Q: The target is a DNA replication complex GINS family protein from a Nanoarchaeota archaeon, possibly a single domain: MILIITYEGIRKVLVDEKKATKPVALPDGFFEKVKIYLDNKSKVTDKKESIWEVESAQRLLKDFFEIRERKILTLALYSVRSGITVENLTEEERIFFDKLVASLKEFQEKRKGMMSGEEIIEKSMIAVLKDVPEFVATNMKTYGPFKEGEVVSLPKDAGEVLVKREDAREIDIN
The starting design is an 80-residue minibinder: SPRAREERRLLLIMFRALLRYVETGDEEALERAKRAARKYLRVAGGNILPVKIAEGIMKRKSKKEKIIIIKGQIKKLLAQ

Predicted structure:
């Protein structure tokens, strides 16, 4: 059990992260302990050794964050392809990872449209508030039927027909 | 697959808790929904769309509209 982090403790975390291909589990309260460590060393302002130690620790932490960020980016790419589970992320890192995966999926969808030669059709998410029978939109394509409470992706033109009739509402997923 | 069943289970917990929150104002139900959403995101491999739909539903002003849409999501998940 480690109650106080030291310079050597920070070094060990960096070394362990460098060795592993996946994110390494961080010690309990690691960032809180590092903040306390840096604050305490900064209060000893007149000592050359303390200034050097703080600067060195900050470089180690910078390297640690960069290594971890590269792993998160790589895992996001793999997750888009295969749906892998990623462990040992902090809550903040999990939020970041999920945003990355969403952005990558969106970009890949646009690329698929360009490669197929089809025009990119703007789509919106529509929540249906009443049963909607089959209908023909202005693009001469048939949509529906839709049941009350369904959420569907429609070309913007088709969705606007339903929204203007107050049979549906647009859902903001951004 | 076992993973797909876990994903569906977590989404059901999330939407049922949201329904309770919208119907009753139970703040603990909202926290349950948030926990289920976070757990779902950990196993879903980047498929965030169901959670984004839930967030979009909760942006609606009308309580009646929220209830209609949430119930629709629950029905769809149960039919799988």
């Amino acid at each position: 059990m480690i109650l106080i982090i030291t310079y050597e403790g920070i070094r060990k975390v960096l070394v362990d992260e460098k060795k592993a291909t996946k994110p390494v589990a961080l010690p309990d309260g690691f960032f809180e302990k590092v903040k306390i460590y840096l604050d305490n060393k900064s209060k000893v302002t007149d000592k050359k050794e303390s200034i050097w130690e703080v600067e060195s620790a900050q470089r180690l932490l910078k390297d640690f964050f960069e290594i971890r960020e590269r792993k998160i980016l790589t895992l996001a790419l793999y997750s888009v392809r295969s749906g892998i589970t990623v462990e040992n992320l902090t809550e903040e890192e999990r939020i970041f990872f999920d945003k990355l995966v969403a952005s990558l999926k969106e970009f890949q969808e646009k690329r698929k449209g360009m490669m197929s030669g089809e025009e990119i059709i703007e789509k919106s998410m529509i929540a249906v508030l009443k049963d909607v029978p089959e209908f023909v939109a202005t693009n001469m394509k048939t949509y529906g039927p839709f049941k009350e409470g369904e959420v569907v992706s429609l070309p913007k033109d088709a969705g606007e027909v339903l929204v203007k009739r107050e049979d549906a509402r647009e859902i903001d997923i951004n | 697959s076992p993973r797909a069943r876990e994903e569906r289970r977590l989404l059901l917990i999330m939407f049922r808790a949201l329904l309770r929150y919208v119907e009753t104002g139970d703040e603990e139900a909202l926290e349950r929904a948030k926990r289920a959403a976070r757990k779902y995101l950990r196993v879903a491999g980047g498929n965030i769309l169901p959670v984004k739909i839930a967030e979009g539903i909760m942006k609606r002003k009308s309580k009646k509209e929220k209830i209609i849409i949430i119930k629709g999501q629950i029905k769809k998940l149960l039919a799988q």
How does it sit?

A: Structures and outcomes here are all computed predictions, not measurements. The binder's third and fourth helices cover target strands and loops around Met125, Ala127, Leu129 and Val151, with salt bridges to target Arg169 and Asp172. Binder Arg42 and Ile48 reach target Arg94 and Ala102.

Q: The first step mutates the binder with Leu18→Met and Gly45→Glu. Leu18 has no steady contact; Gly45 grazes target Ser79. Is predicted binding more or less avid?

A: About equal, so the starting design remains the current lead. Met18 stays clear and Glu45 only brushes target Lys105, so both seem peripheral.

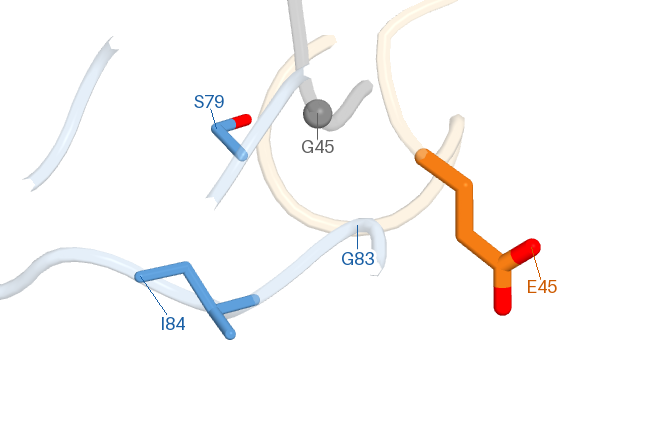
Gly45→Glu near target Ser79, with old side chains gray, new ones orange and target residues blue. In every panel, a dashed line is a polar contact in that particular model; some don't hold up in repeat predictions, and the text doesn't count them.

Q: Ile48→Val and Ile69→Leu change residues resting on target Ala102 and on Ala127 and Leu129, respectively. True or false: predicted binding weakens.

A: True. No reliable pose emerges, so contacts cannot explain why these conservative swaps hurt.

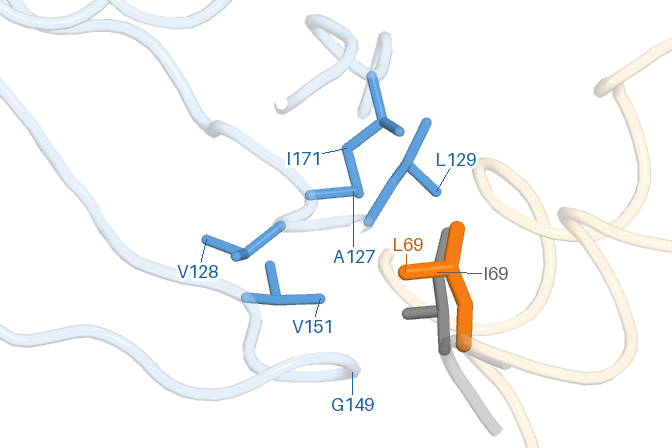
Ile69→Leu beside target Ala127 and Leu129.

Q: Arg42 lies against target Arg94, and Ile69 against Ala127 and Leu129. With Arg42→Asp and Ile69→Tyr, is the modelled binder less sticky?

A: Yes, far less, with no trustworthy pose. Tyrosine may be too bulky there, though Asp42 could contribute.

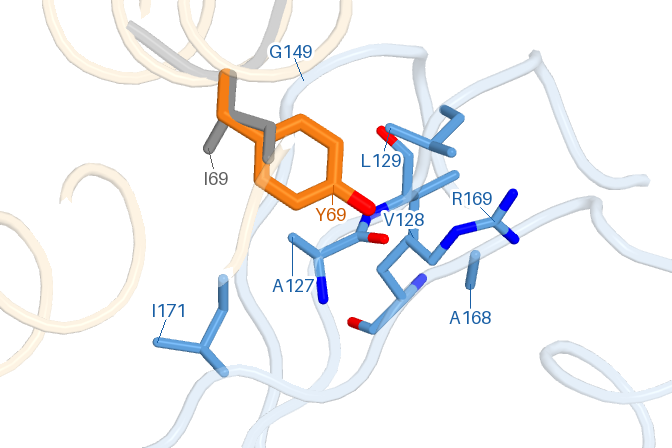
Ile69→Tyr near target Ala127 and Leu129, overlaid on the earlier pose.

Q: Loop residue Arg60 touches target Ile171 and the like-charged Arg169; Ile69 touches Ala127 and Leu129. Do Arg60→Trp and Ile69→Val reduce predicted binding?

A: No, they increase it greatly, and this becomes the current lead. Trp60 covers target Ala127, Arg169 and Ile171, while Val69 keeps Ala127. Binder Gln73 gains target Val151, though Glu65 stops packing against Arg169. Replacing repulsion with a broad ring probably helps, but neither mutation is isolated.

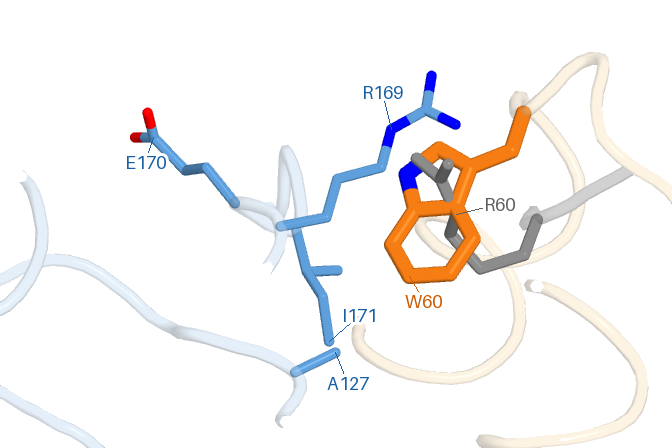
Arg60→Trp among target Ala127, Arg169 and Ile171.

Q: Leu49 grazes target Ile173, and Lys52 leans on it. If I introduce Leu49→Tyr and Lys52→Tyr, does predicted binding go down?

A: Yes, it drops. Both tyrosines keep those contacts, but the binder shifts, with Lys59 hydrogen-bonding to target Asn174's backbone. The rings may not fit the previous seating.

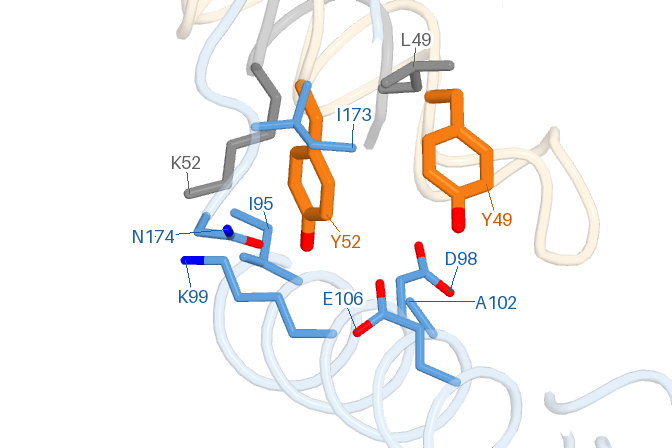
Leu49→Tyr and Lys52→Tyr near target Ile173.

Q: Leu49 skims target Ile173; Gln73 touches target Val151 and hydrogen-bonds to Gly149's backbone. With Leu49→Gln and Gln73→Glu, is modelled binding more or less avid?

A: Far less avid. Gln49 brushes target Met125. Glu73 keeps Val151 but loses the hydrogen bond, and binder Ile53 leaves Val151. Glutamate cannot donate to a backbone carbonyl, a likely part of the cost.

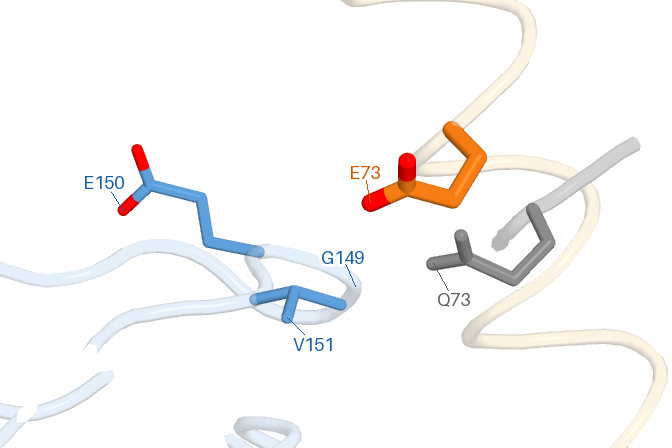
Gln73→Glu beside target Gly149 and Val151.

Q: Lys52 rests on target Ile173, and Lys59 pairs with target Asp172. True or false: Lys52→Phe with Lys59→Asn weakens predicted binding.

A: True, greatly. The binder moves, with Phe52 adding target Thr21, Lys22 and Leu75. Asn59 has no steady partner, and binder Gln73 leaves Val151. The new packing apparently cannot repay these losses.

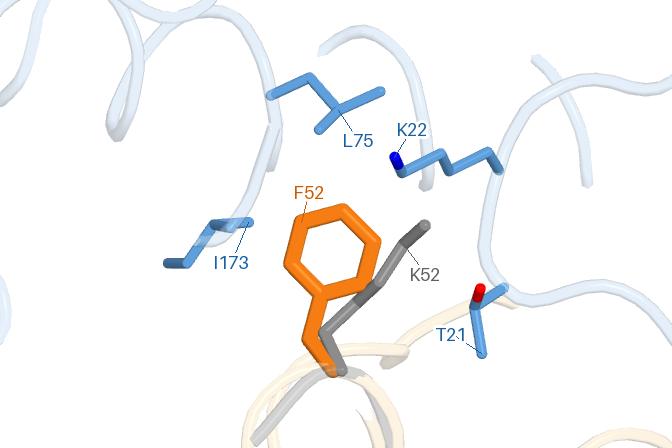
Lys52→Phe near target Thr21, Lys22, Leu75 and Ile173, with the old binder overlaid on the new pose.

Q: Ile48 now rests on target Asp98; Glu65 touches target Leu129 and pairs with Arg169. Do Ile48→Arg and Glu65→Asp make the modelled binder less sticky?

A: No, stickier, and both join the current lead. Arg48 adds a salt bridge to Asp98, while Asp65 keeps the glutamate's partners. The new charge pair is the likelier cause.

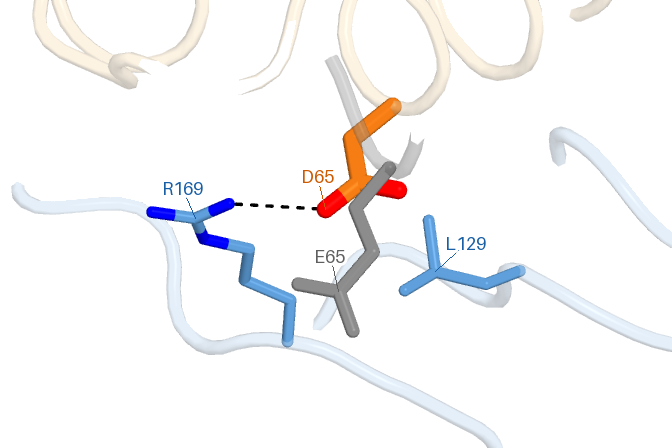
Glu65→Asp beside target Leu129 and Arg169.

Q: Gly45 grazes target Ser79, and Ile68 contacts target Glu148. Do Gly45→Ser and Ile68→Leu reduce predicted binding?

A: Yes, sharply, leaving no dependable pose. Position 45 earlier tolerated glutamate, so suspicion leans toward leucine's different branching.

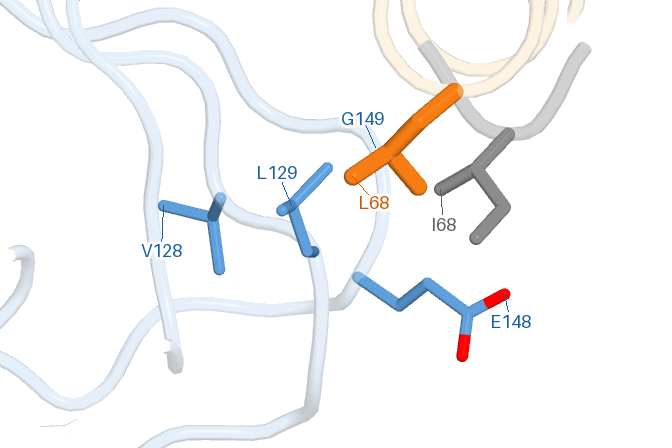
Ile68→Leu near target Leu129 and Glu148, overlaid on the earlier pose.

Q: Lys59 and Asp65 form salt bridges with target Asp172 and Arg169, respectively. If I introduce Lys59→Arg and Asp65→Ile, does predicted binding go down?

A: Yes, steeply, and the pose is uncertain. Arginine keeps its position positive, but isoleucine cannot pair with Arg169, making it the likelier problem.

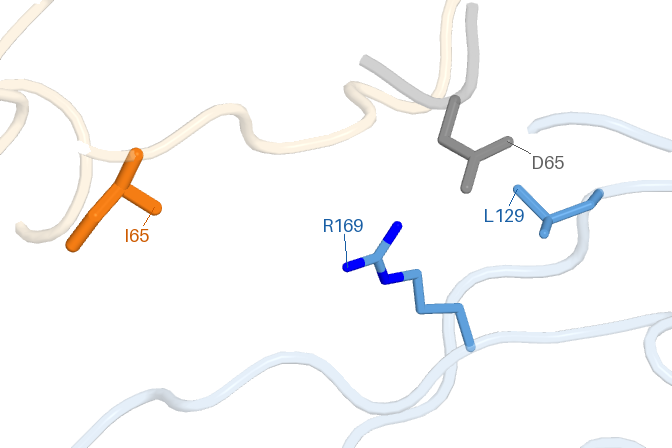
Asp65→Ile near target Leu129 and Arg169, overlaid on the earlier pose.

Q: Arg42 now lacks a steady partner; Asp65 meets target Leu129 and Arg169. With Arg42→Leu and Asp65→Asn, is modelled binding more or less avid?

A: Far less avid, without a credible pose. Asparagine resembles aspartate in size, suggesting that charge matters, though Leu42 may share responsibility.

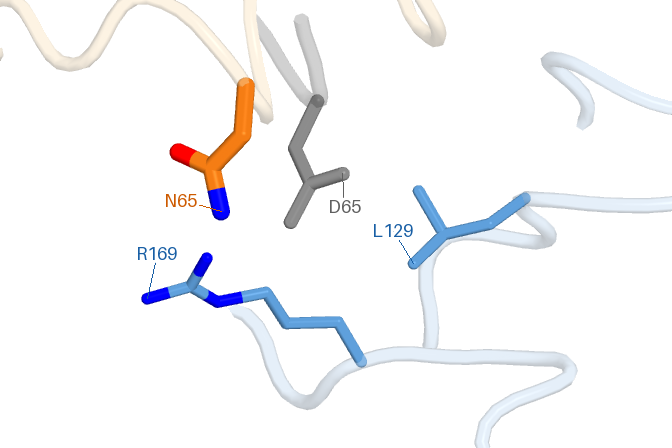
Asp65→Asn near target Leu129 and Arg169, overlaid on the earlier pose.

Q: Asp65 pairs with target Arg169, and Gly72 skims target Gly149. True or false: Asp65→Tyr with Gly72→Asp weakens predicted binding.

A: True, severely; no pose is convincing. Tyrosine removes the charge, and Asp72 may crowd the target's strand.

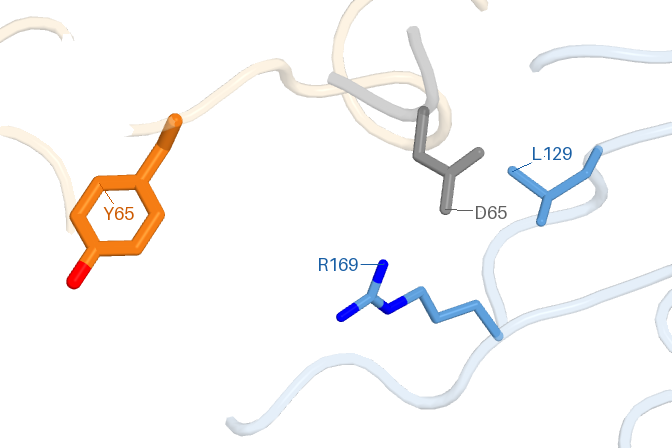
Asp65→Tyr near target Leu129 and Arg169, overlaid on the earlier pose.

Q: Arg38 brushes target Glu91, and Lys52 lies on target Ile173. With Arg38→Lys and Lys52→Trp, is the modelled binder less sticky?

A: Yes, less sticky. Lys38 gains a salt bridge to Glu91 and Trp52 keeps Ile173, but binder Gln73 loses target Val151. A ring at 52 may again disturb the fit.

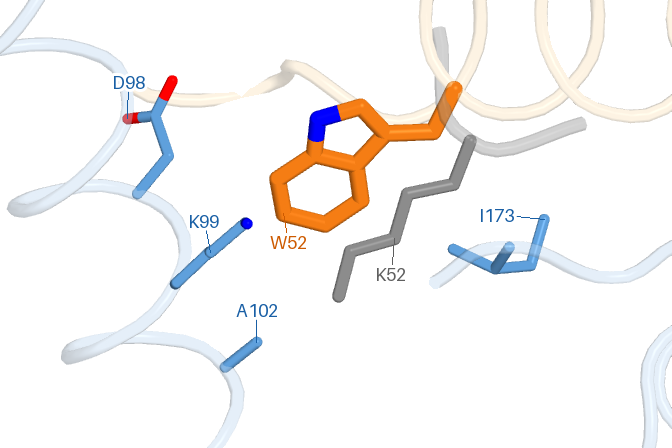
Lys52→Trp near target Ala102 and Ile173.

Q: Arg38 grazes target Glu91; Asp65 contacts target Leu129 and Arg169. Do Arg38→Lys and Asp65→Glu reduce predicted binding?

A: No, it holds, and the current lead stays. Lys38 finds no steady partner, and binder Trp60 loses a hydrogen bond to target Glu170's backbone. Glu65 keeps its salt bridge, so either acid seems adequate.

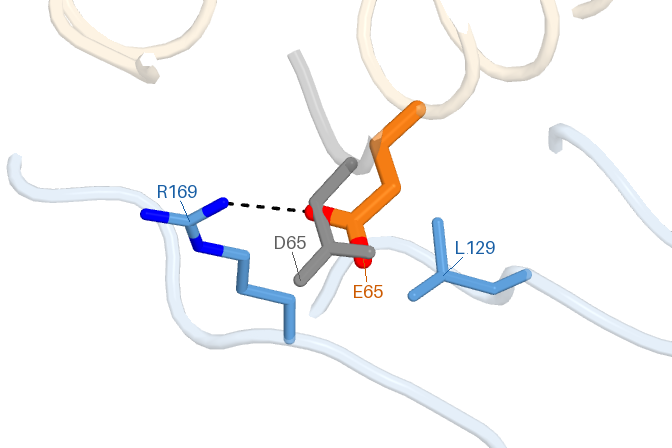
Asp65→Glu beside target Leu129 and Arg169.

Q: Arg48 pairs with target Asp98, and Lys59 with target Asp172. If I introduce Arg48→Lys and Lys59→Tyr, does predicted binding go down?

A: Yes, heavily, with no reliable pose. Lys48 remains positive, so losing the charge at 59 is the more plausible cause.

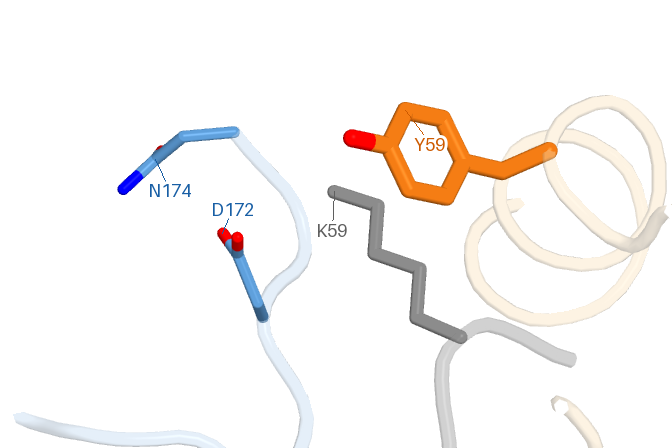
Lys59→Tyr near target Asp172 and Asn174, overlaid on the earlier pose.

Q: Arg48 pairs with target Asp98; Trp60 contacts target Ala127, Arg169, Glu170 and Ile171. With Arg48→Gly and Trp60→Ile, is modelled binding more or less avid?

A: Less avid. Gly48 has no steady contact, Ile60 keeps only Ile171, and binder Gln73 leaves target Val151. Both smaller residues probably give up useful contact.

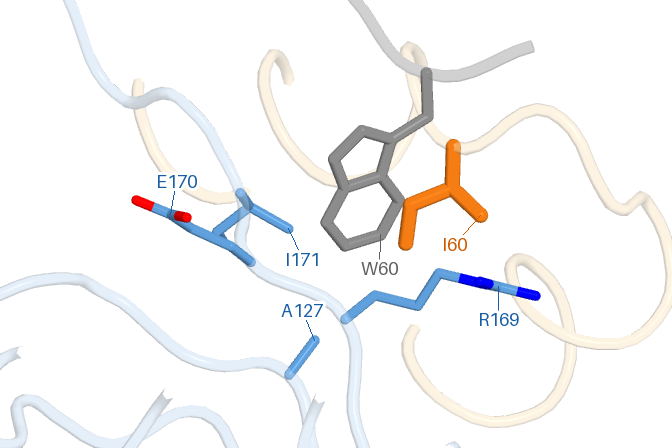
Trp60→Ile among target Ala127, Arg169, Glu170 and Ile171.

Q: Ile68 touches target Glu148, and Gly72 grazes target Gly149. True or false: Ile68→Leu with Gly72→Glu weakens predicted binding.

A: True, greatly. Yet Leu68 adds target Leu129, Glu72 presses on Gly149, and binder Lys76 pairs with target Glu150. These gains don't explain the drop; placing an acid near Glu148 and Glu150 might.

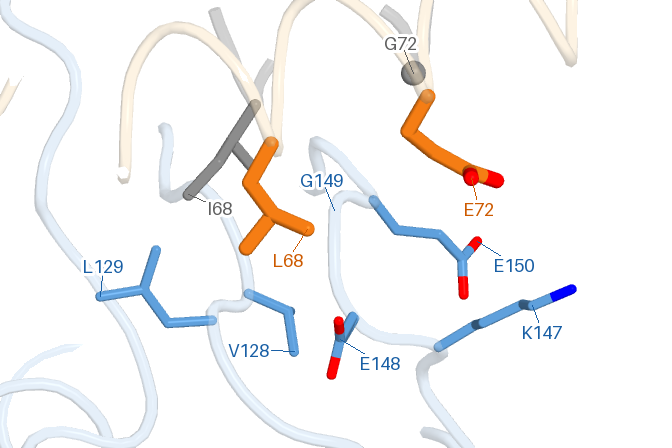
Ile68→Leu and Gly72→Glu near target Leu129, Glu148, Gly149 and Glu150.

Q: Leu41 has no steady contact, and Gly46 skims target Asp98. Do Leu41→Met and Gly46→Asp make the modelled binder less sticky?

A: No, about equally sticky, so neither is kept. Met41 stays clear. Asp46 pairs with target Lys105, perhaps too exposed to water to add much.

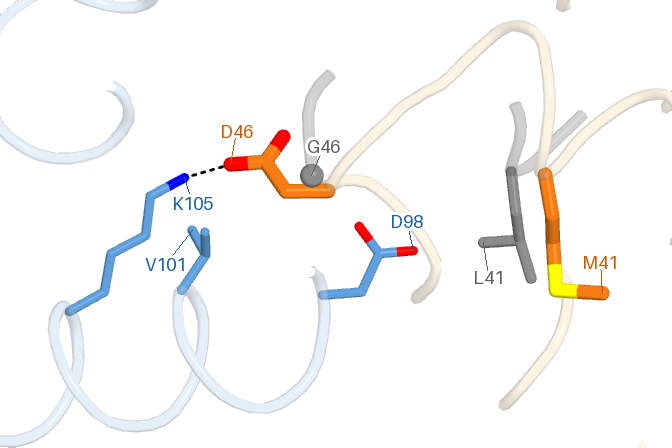
Leu41→Met and Gly46→Asp near target Asp98 and Lys105.

Q: Which design is best overall?

A: The one carrying Ile48→Arg, Arg60→Trp, Glu65→Asp and Ile69→Val. It has a confidently modelled interface and far better predicted binding than the start: SPRAREERRLLLIMFRALLRYVETGDEEALERAKRAARKYLRVAGGNRLPVKIAEGIMKWKSKKDKIIVIKGQIKKLLAQ

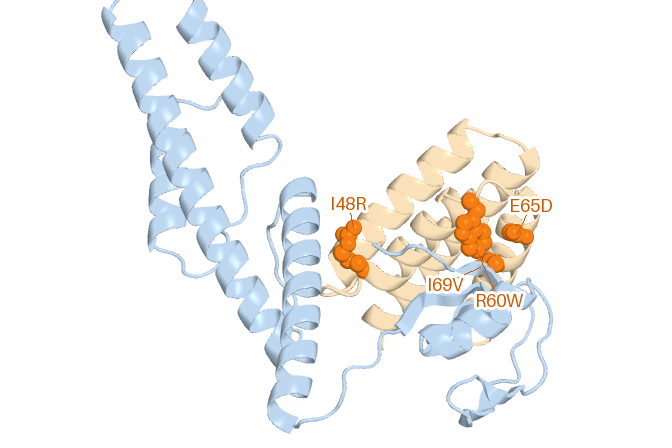
The final complex, with the target pale blue, the binder pale orange and changed side chains as orange spheres.

Q: What does this target want from a binder?

A: The predictions favor a hydrophobic core flanked by complementary charges. Binder Trp60 and a compact Val69 cover target Ala127, with the tryptophan extending over Arg169 and Ile171. Binder Leu49 and Ile53 cover Met125, Ile68 meets Glu148, and Gln73 supplies a hydrogen bond to Gly149's backbone. Around them, the favored pairs are Arg48 with target Asp98, Lys59 with target Asp172, and either acid at 65 with target Arg169.

The predictions disfavor rings at binder position 52, neutral residues at 59 or 65, leucine at 68, leucine or tyrosine at 69, and acids at 72 or 73. Mutations come in pairs, so each individual preference is an inference, and extra salt bridges at the rim bring no clear predicted gain.